Mutations in a nanobody directed at a Paraburkholderia N-acetyltransferase domain

The starting design is a nanobody that lays its CDR3 loop along an N-acetyltransferase domain-containing protein from Paraburkholderia, while CDR1, CDR2 and part of the framework cover a neighboring helix and loop. The structures and binding effects described here are all predicted by computation, and none is measured.

Target sequence: MPIRKAVAADLTGIQNLLLANGLPAQDVSGALIEGFLVAEDARGTIVGSGGLEQLGSSVLLRSLAVTPELRGTGIARELVAQLECHARSLGRQEIWLLTATAERFFERVGYERVSRDEAPREVRLCRQFAALCPATAACMRKRLPPNPLPDADGRLESS

Starting nanobody: EVQLVESGGGLVQPGGSLRLSCAASGRTSSPSVMGWYRQAPGKGRELVAGITTIDGFTGYADSVKGRFTISRDNAKNTLYLQMNSLRPEDTAVYYCAFKRYGSYVALGPGYEYWGQGTLVTVSS

Predicted starting complex, target first:
Amino acid sequence: MPIRKAVAADLTGIQNLLLANGLPAQDVSGALIEGFLVAEDARGTIVGSGGLEQLGSSVLLRSLAVTPELRGTGIARELVAQLECHARSLGRQEIWLLTATAERFFERVGYERVSRDEAPREVRLCRQFAALCPATAACMRKRLPPNPLPDADGRLESS
Amino acid sequence: EVQLVESGGGLVQPGGSLRLSCAASGRTSSPSVMGWYRQAPGKGRELVAGITTIDGFTGYADSVKGRFTISRDNAKNTLYLQMNSLRPEDTAVYYCAFKRYGSYVALGPGYEYWGQGTLVTVSS
Repeated sequence: MPIRKAVAADLTGIQNLLLANGLPAQDVSGALIEGFLVAEDARGTIVGSGGLEQLGSSVLLRSLAVTPELRGTGIARELVAQLECHARSLGRQEIWLLTATAERFFERVGYERVSRDEAPREVRLCRQFAALCPATAACMRKRLPPNPLPDADGRLESS
Repeated sequence: EVQLVESGGGLVQPGGSLRLSCAASGRTSSPSVMGWYRQAPGKGRELVAGITTIDGFTGYADSVKGRFTISRDNAKNTLYLQMNSLRPEDTAVYYCAFKRYGSYVALGPGYEYWGQGTLVTVSS
């Protein structure tokens, strides 16, 4: 499945994917989806999504969903990997998320469960942390390795 | 935990209307998403419409936009689907579904609770 940056025309498809997965879609706007990636099938149907929300100097991973028929095919792992690459390119040193159902998946890709009190203020005050998620949702964080130093011409070092 | 009982299905002519209801009971007070799905013979189950319980945000499949309206009565804990301008391709079993929010991330089966379904037949 090709993964690409979301465009404005994807908004309804993303919202419907979220609703089809029982996820909140009410705060997913045209502006917010500028930080989203989508997985698209051969017919142009959005079958996966995930996004980064910038919260001051912090980054929240959110709205990660894959259509049920394509679960277990690696789409979610690839979306997360590409979102992490994007967060690194923006100079972010960590990614935050809350999850009630995917804690084991995120552990496998390097996230750790931490106390909600360790989250930065901007993350703790966002709607997900402050209002929507039950106390039982796991708060998770991944520290990102720093970007490789550019070489002499400004290109990223491979390896 | 949560039980969902659909009603209101039946036989209707093309161009007609039906209103489906889904009575929800059990632990339904927390922020949640509810939805209507349908499954036509020989096809997979597809989202028709969804609604969030906190803000009332709604979304619709393209095939039903402008014809169907999802709504919820909080006092009665009942989800509705008003179906207007019905077409033969709307023939399906319609299911109510419910999921409590856990996060903005879902990597499980999606909705936790499903009703038994109610048959809508649109016969030309």

Numbering is sequential along each chain and follows no antibody scheme. In CDR3, Y104 and A106 form backbone hydrogen bonds with the target's S63–L64 segment, and V105 and L107 rest against target L64 and nearby helices. Binder F57, in CDR2, covers target Q15, L19, A25 and Q26. Each trial is compared with the parent sequence, the best design up to that point.

Trial 1, G102L/G108F in CDR3, gives a predicted gain. The glycine at 102 only grazed the target, whereas leucine reaches target T101. Position 108 exchanges a backbone hydrogen bond to target R71 for ring contacts with T101, A102 and F105. Covering this largely nonpolar patch probably helps, and both mutations enter the parent sequence.

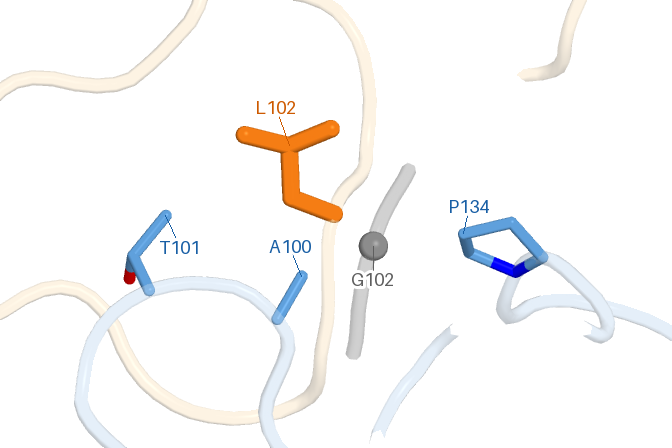
G102L beside target A100, T101 and P134, with the old side chain in gray, the new in orange and target residues in blue. The close-ups each come from a single predicted structure, whose polar contacts are dashed; the description keeps to bonds found in a majority of the models.

In trial 2, Y104V/V105D leaves predicted affinity about level. Valine at 104 gives up the tyrosine's hydrogen bonds to target R62 and Q128 but adds a backbone bond to L98. Aspartate at 105 loses target F106 and hydrogen bonds to T99. These exchanges may offset each other, and neither mutation is kept.

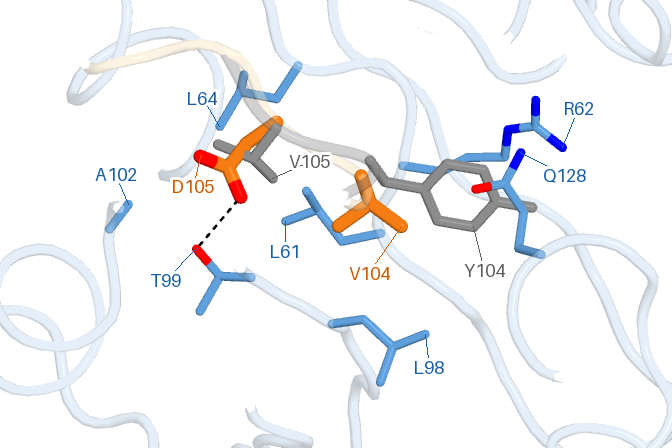
Y104V/V105D among target R62, L64, L98, T99 and Q128.

Y104Q/F108Q, trial 3, also ranks about the same as the parent sequence, which stays. Glutamine at 104 still hydrogen bonds to target Q128 and adds the backbone bond to L98. Glutamine at 108 leaves the nonpolar patch but recovers the bond to target R71. The tyrosine at 104 appears replaceable.

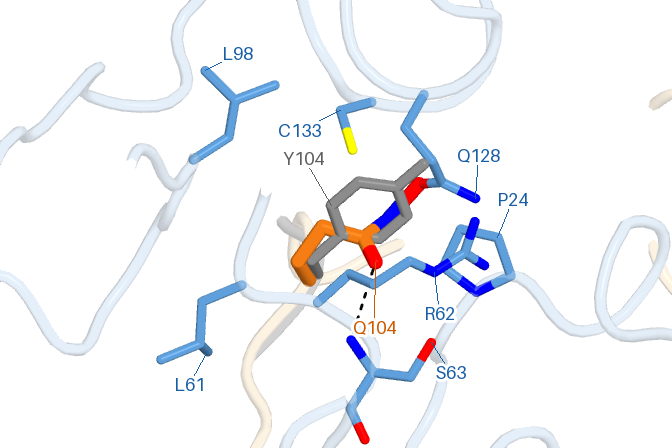
Y104Q near target R62, L98, Q128 and C133.

Trial 4 introduces I54V/D55Q/F57Y/L107I, and predicted affinity falls sharply. No reliable binding mode emerges, so only the old contacts offer clues. Glutamine cannot keep binder D55's salt bridge to target R127, and tyrosine adds a hydroxyl to the ring covering target L19 and A25. The changes at 54 and 107 are conservative, though no mutation can be singled out.

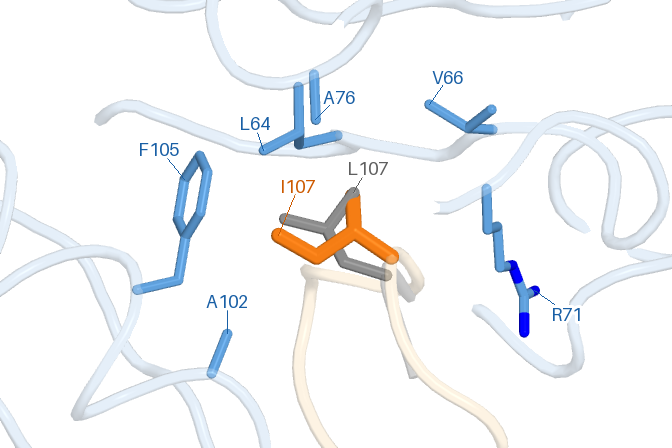
L107I among target L64, V66, A76 and F105.

Trial 5, P31L/S103D, brings a large predicted loss, again without a dependable pose. Binder P31, in CDR1, only brushed target L132, and S103 lay against target T99. A charge in that spot, or a looser CDR1 without its proline, could be responsible.

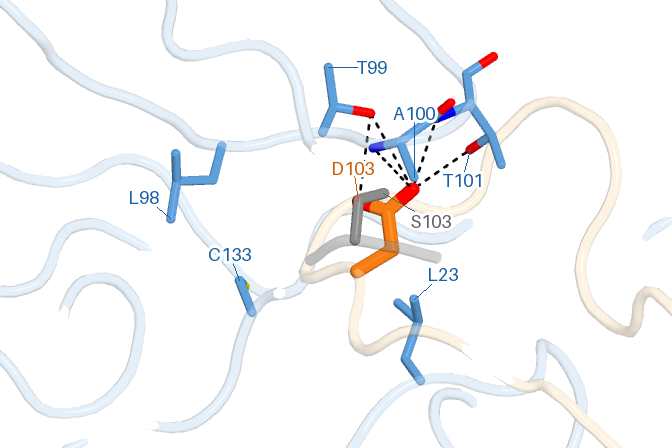
S103D near target L98, T99 and A100.

With F57L/L102Y, trial 6 ranks far worse, and the nanobody's placement is uncertain. Leucine offers less flat surface than the ring that spanned target Q15, L19, A25 and Q26, while tyrosine brings extra bulk beside target T101.

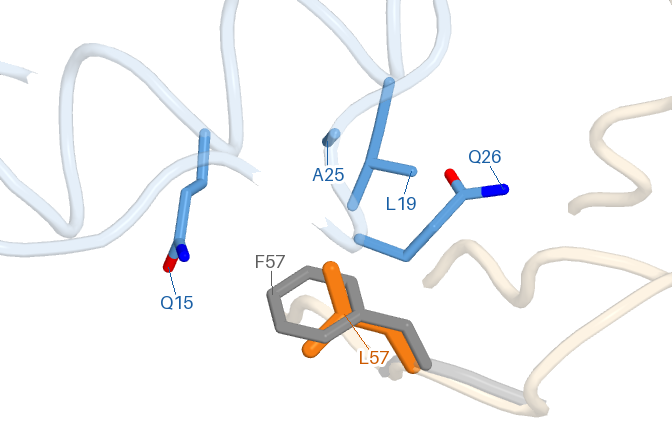
F57L with target Q15, L19, A25 and Q26.

Trial 7, Y104M/L107D, produces a predicted loss. Methionine at 104 makes only faint contact, losing even the backbone bonds to target S63 and L64. Aspartate at 107 leaves the pocket of target L64, A76 and F105 and merely skims R71. A charge probably suits that hydrophobic pocket poorly.

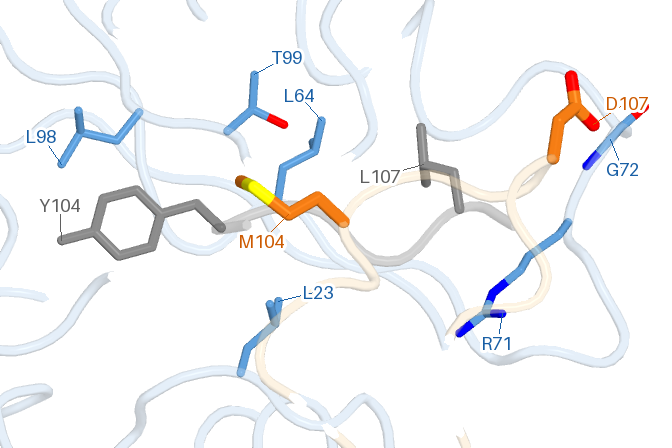
Y104M/L107D near target L23, L64, R71 and L98, with the old binder laid onto the new pose.

In trial 8, T52N/D55N/Y104N/L107H lowers predicted affinity steeply and leaves the pose unresolved. Binder T52 and D55 both touched target Q26, and Y104 bonded to target R62 and Q128. The variant removes the charge facing target R127 and puts a polar ring at the hydrophobic 107 position, either of which may be costly.

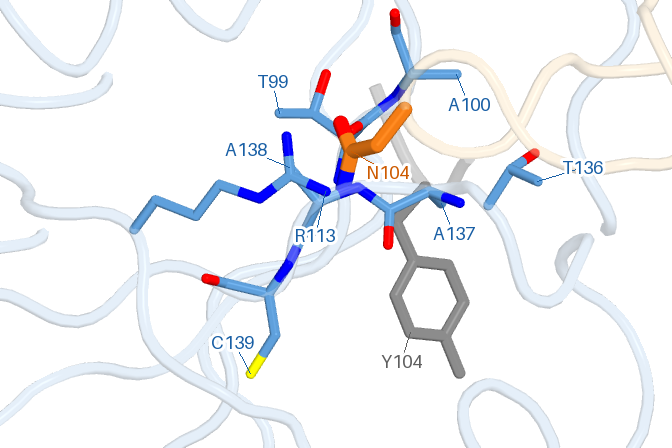
Y104N with target T99, A100, T136 and A137, the variant laid onto the earlier design's pose.

P31V/G50D/F57L/S103G, trial 9, ranks far worse and yields no trustworthy complex. It again removes the binder's F57 ring, and it puts a charge at CDR2 position 50, close to hydrophobic target L19. Any effect of losing P31, or S103's contact with target T99, cannot be separated from these.

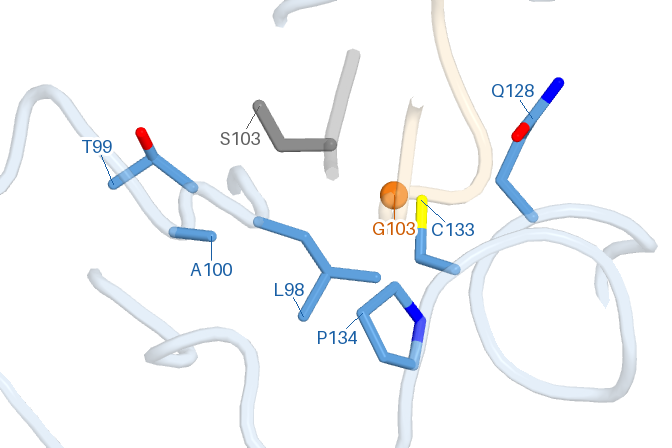
S103G near target L98, T99 and C133, the variant laid onto the earlier design's pose.

Trial 10 combines F57Q/K99R/Y101D/A106G, for a large predicted loss. The pose shifts, and glutamine at 57 retains only target A25. Arginine at 99 loses the lysine's hydrogen bond to the target A20 backbone. Aspartate at 101 abandons the target's G22–Q26 loop for T136, and glycine at 106 keeps its backbone bond but loses target N21 and L23. The hold on this loop seems to weaken from several sides.

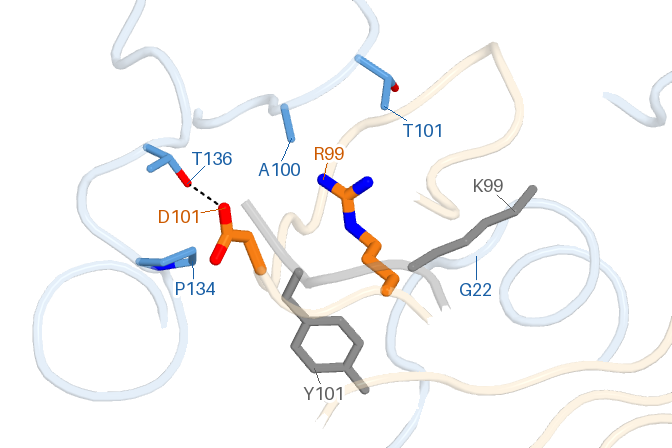
Y101D and K99R near target G22, A100 and T136, with the old binder laid onto the new pose.

In trial 11, Y104G/L107I raises predicted affinity. Glycine at 104 sheds the side-chain contacts with target R62 and Q128 but keeps the backbone bonds to S63 and L64. Isoleucine at 107 holds the leucine's pocket and adds target A102. Binder A106 and F108 gain backbone bonds to target V66 and R71, respectively, suggesting that CDR3 seats more closely. Both mutations are carried forward.

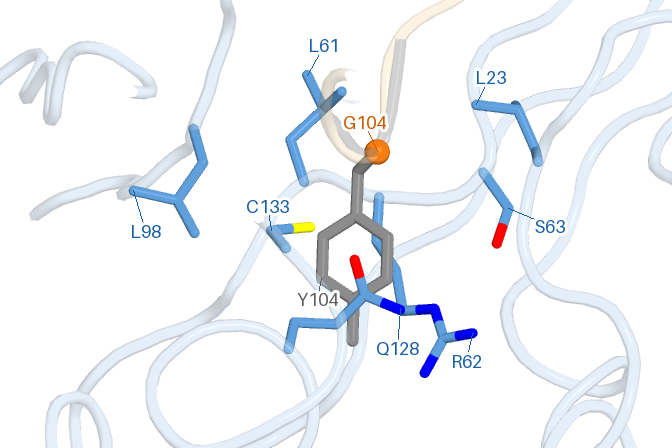
Y104G beside target R62, S63, L98 and Q128.

Predicted affinity drops far with trial 12, V33Y/P109D, and no pose is well supported. Binder V33, in CDR1, sat against target L19 and G22, where tyrosine may be too large. P109 had little contact, but the proline may help shape CDR3.

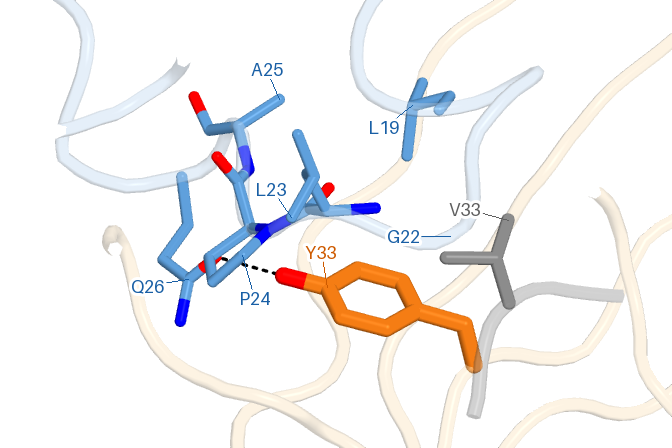
V33Y against target L19, G22, L23 and P24.

Trial 13, L102D/S103Y, ranks far worse. Aspartate at 102 touches target L23 and hydrogen bonds to T101, where leucine made little contact, and position 103 moves from target L98 and T99 to L132 and C133. Binder V105 gains bonds, but K99 and G104 lose theirs to target A20 and S63, respectively. The new side chains may pull CDR3 out of alignment.

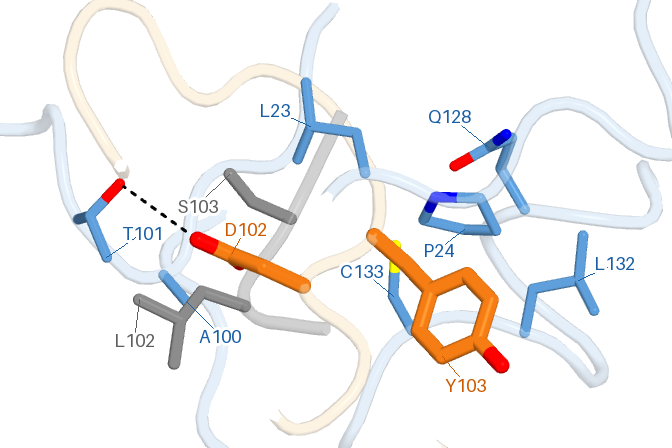
S103Y and L102D near target L23, T101, L132 and C133.

For F57L/V105Y, trial 14, the predicted loss is large and the binding mode is undefined. Besides the lost ring at 57, tyrosine may overfill the space that binder V105 occupied among target L64, T99 and F106.

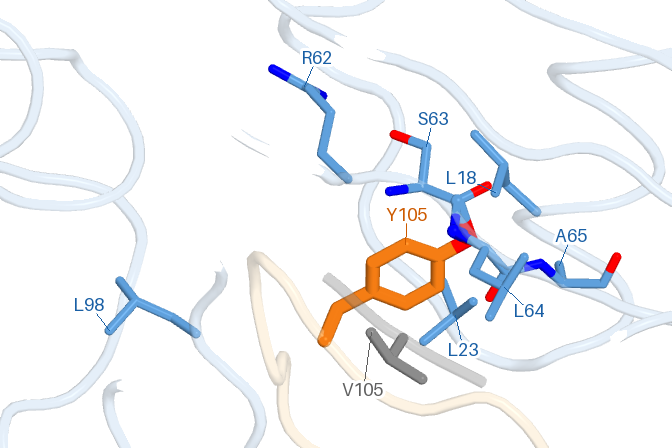
V105Y near target L23, S63, L64 and L98.

Trial 15, F57I/I107F, sends predicted affinity sharply down, with no convincing pose. Isoleucine may cover target L19 and A25 less well than the ring did, and phenylalanine may crowd the pocket of target L64, A76, A102 and F105.

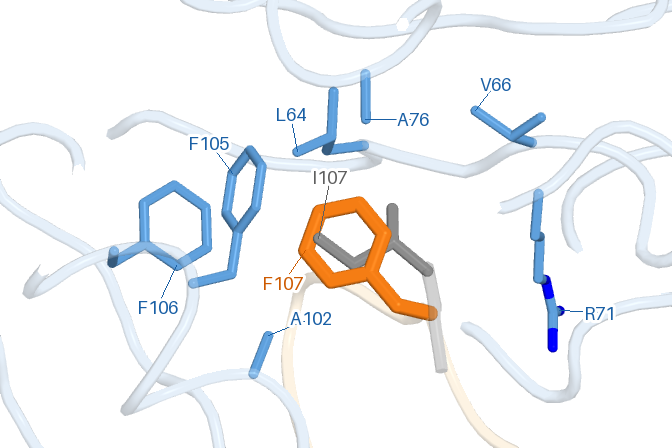
I107F among target L64, A76, A102 and F105.

S32G/V33T/T52S/S103G, trial 16, ranks better. Position 32 has no steady contact before or after, and threonine at 33 keeps target L19 but loses G22. Serine at 52 turns a glancing contact into a hydrogen bond with target Q26. Glycine at 103 loosens its contact with target L98 and T99, while binder I54, Y101 and L102 gain target L132, L23 and A100, respectively. Smaller residues may let the loops settle, and the whole set joins the parent sequence.

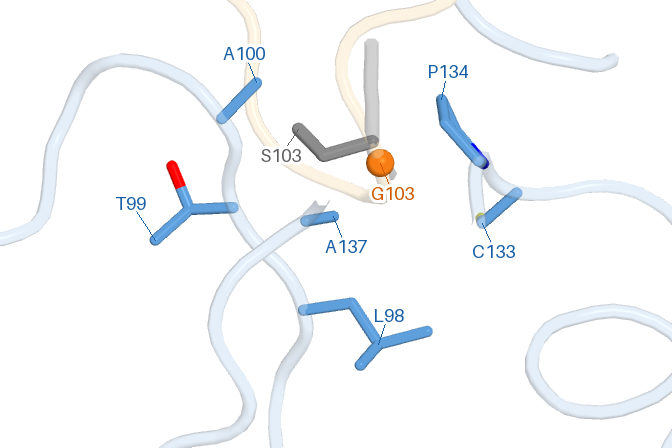
S103G beside target L98, T99, C133 and P134.

Trial 17, G59S/Y101F/G104K/P109V, results in a large predicted loss and an unsettled pose. Phenylalanine lacks the hydroxyl that probably links binder Y101 to target Q26, and lysine at 104 brings a positive charge near target R62. Binder G59 and P109 made only marginal contact.

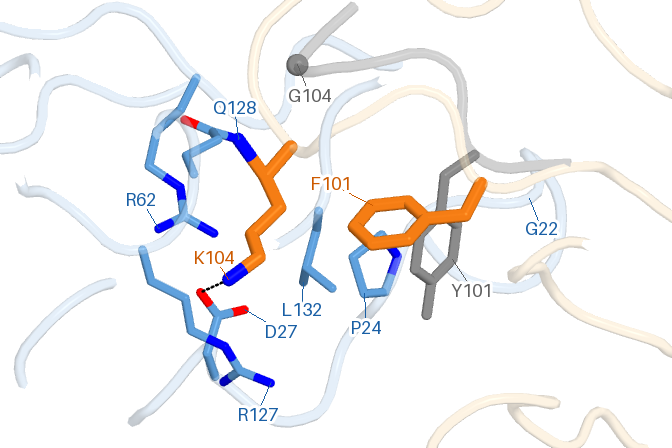
G104K and Y101F near target P24, D27, R62 and Q128.

With G50R/D55E/Y101E/G110Y in trial 18, predicted affinity falls a long way and no placement is credible. Glutamate at 101 removes the ring lying on target G22, L23, P24 and P134, and glutamate at 55 lengthens the side chain paired with target R127. Large residues also replace glycines near target L19 and T101, where room may be scarce.

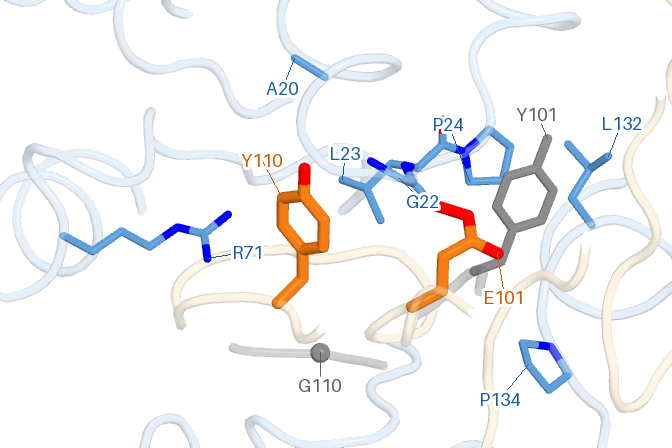
Y101E and G110Y near target G22, P24, R71 and P134.

The best design overall comes from trial 16 and carries S32G/V33T/T52S/G102L/S103G/Y104G/L107I/G108F. It ranks far better than the start, and its predicted interface is confident.

Final nanobody: EVQLVESGGGLVQPGGSLRLSCAASGRTSSPGTMGWYRQAPGKGRELVAGISTIDGFTGYADSVKGRFTISRDNAKNTLYLQMNSLRPEDTAVYYCAFKRYLGGVAIFPGYEYWGQGTLVTVSS

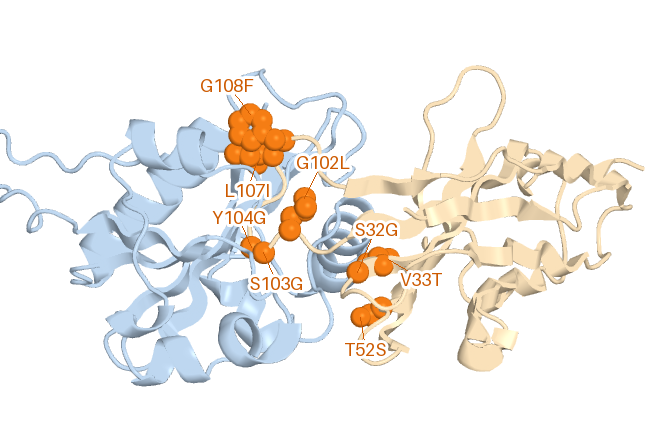
The final complex, with the target in pale blue, the binder in pale orange and side chains that differ from the start as orange spheres.

Because the mutations come in groups, preferences at single positions remain inferences. The predictions favor a CDR3 anchored by backbone hydrogen bonds from binder positions 104 and 106 to target S63, L64, V66 and L98, with glycines at 103 and 104. They favor a medium aliphatic residue at 107 for the pocket around target L64, A76 and F105. Leucine at 102 and phenylalanine at 108 suit the target's A100–A102 stretch, and valine suits 105, although variants with aspartate at 105 or glutamine at 108 hold level.

Along the target's L19–Q26 segment, the predictions favor binder F57 and Y101, since every variant replacing either ranks far worse. The best design also has a compact residue at 33, K99 bonded to the target A20 backbone, S52 and D55 bonded to target Q26, and D55 paired with target R127. The changes to avoid, on these predictions, are bulky rings at binder positions 33, 103, 105 and 107, and charges at 50, 101, 103 and 107.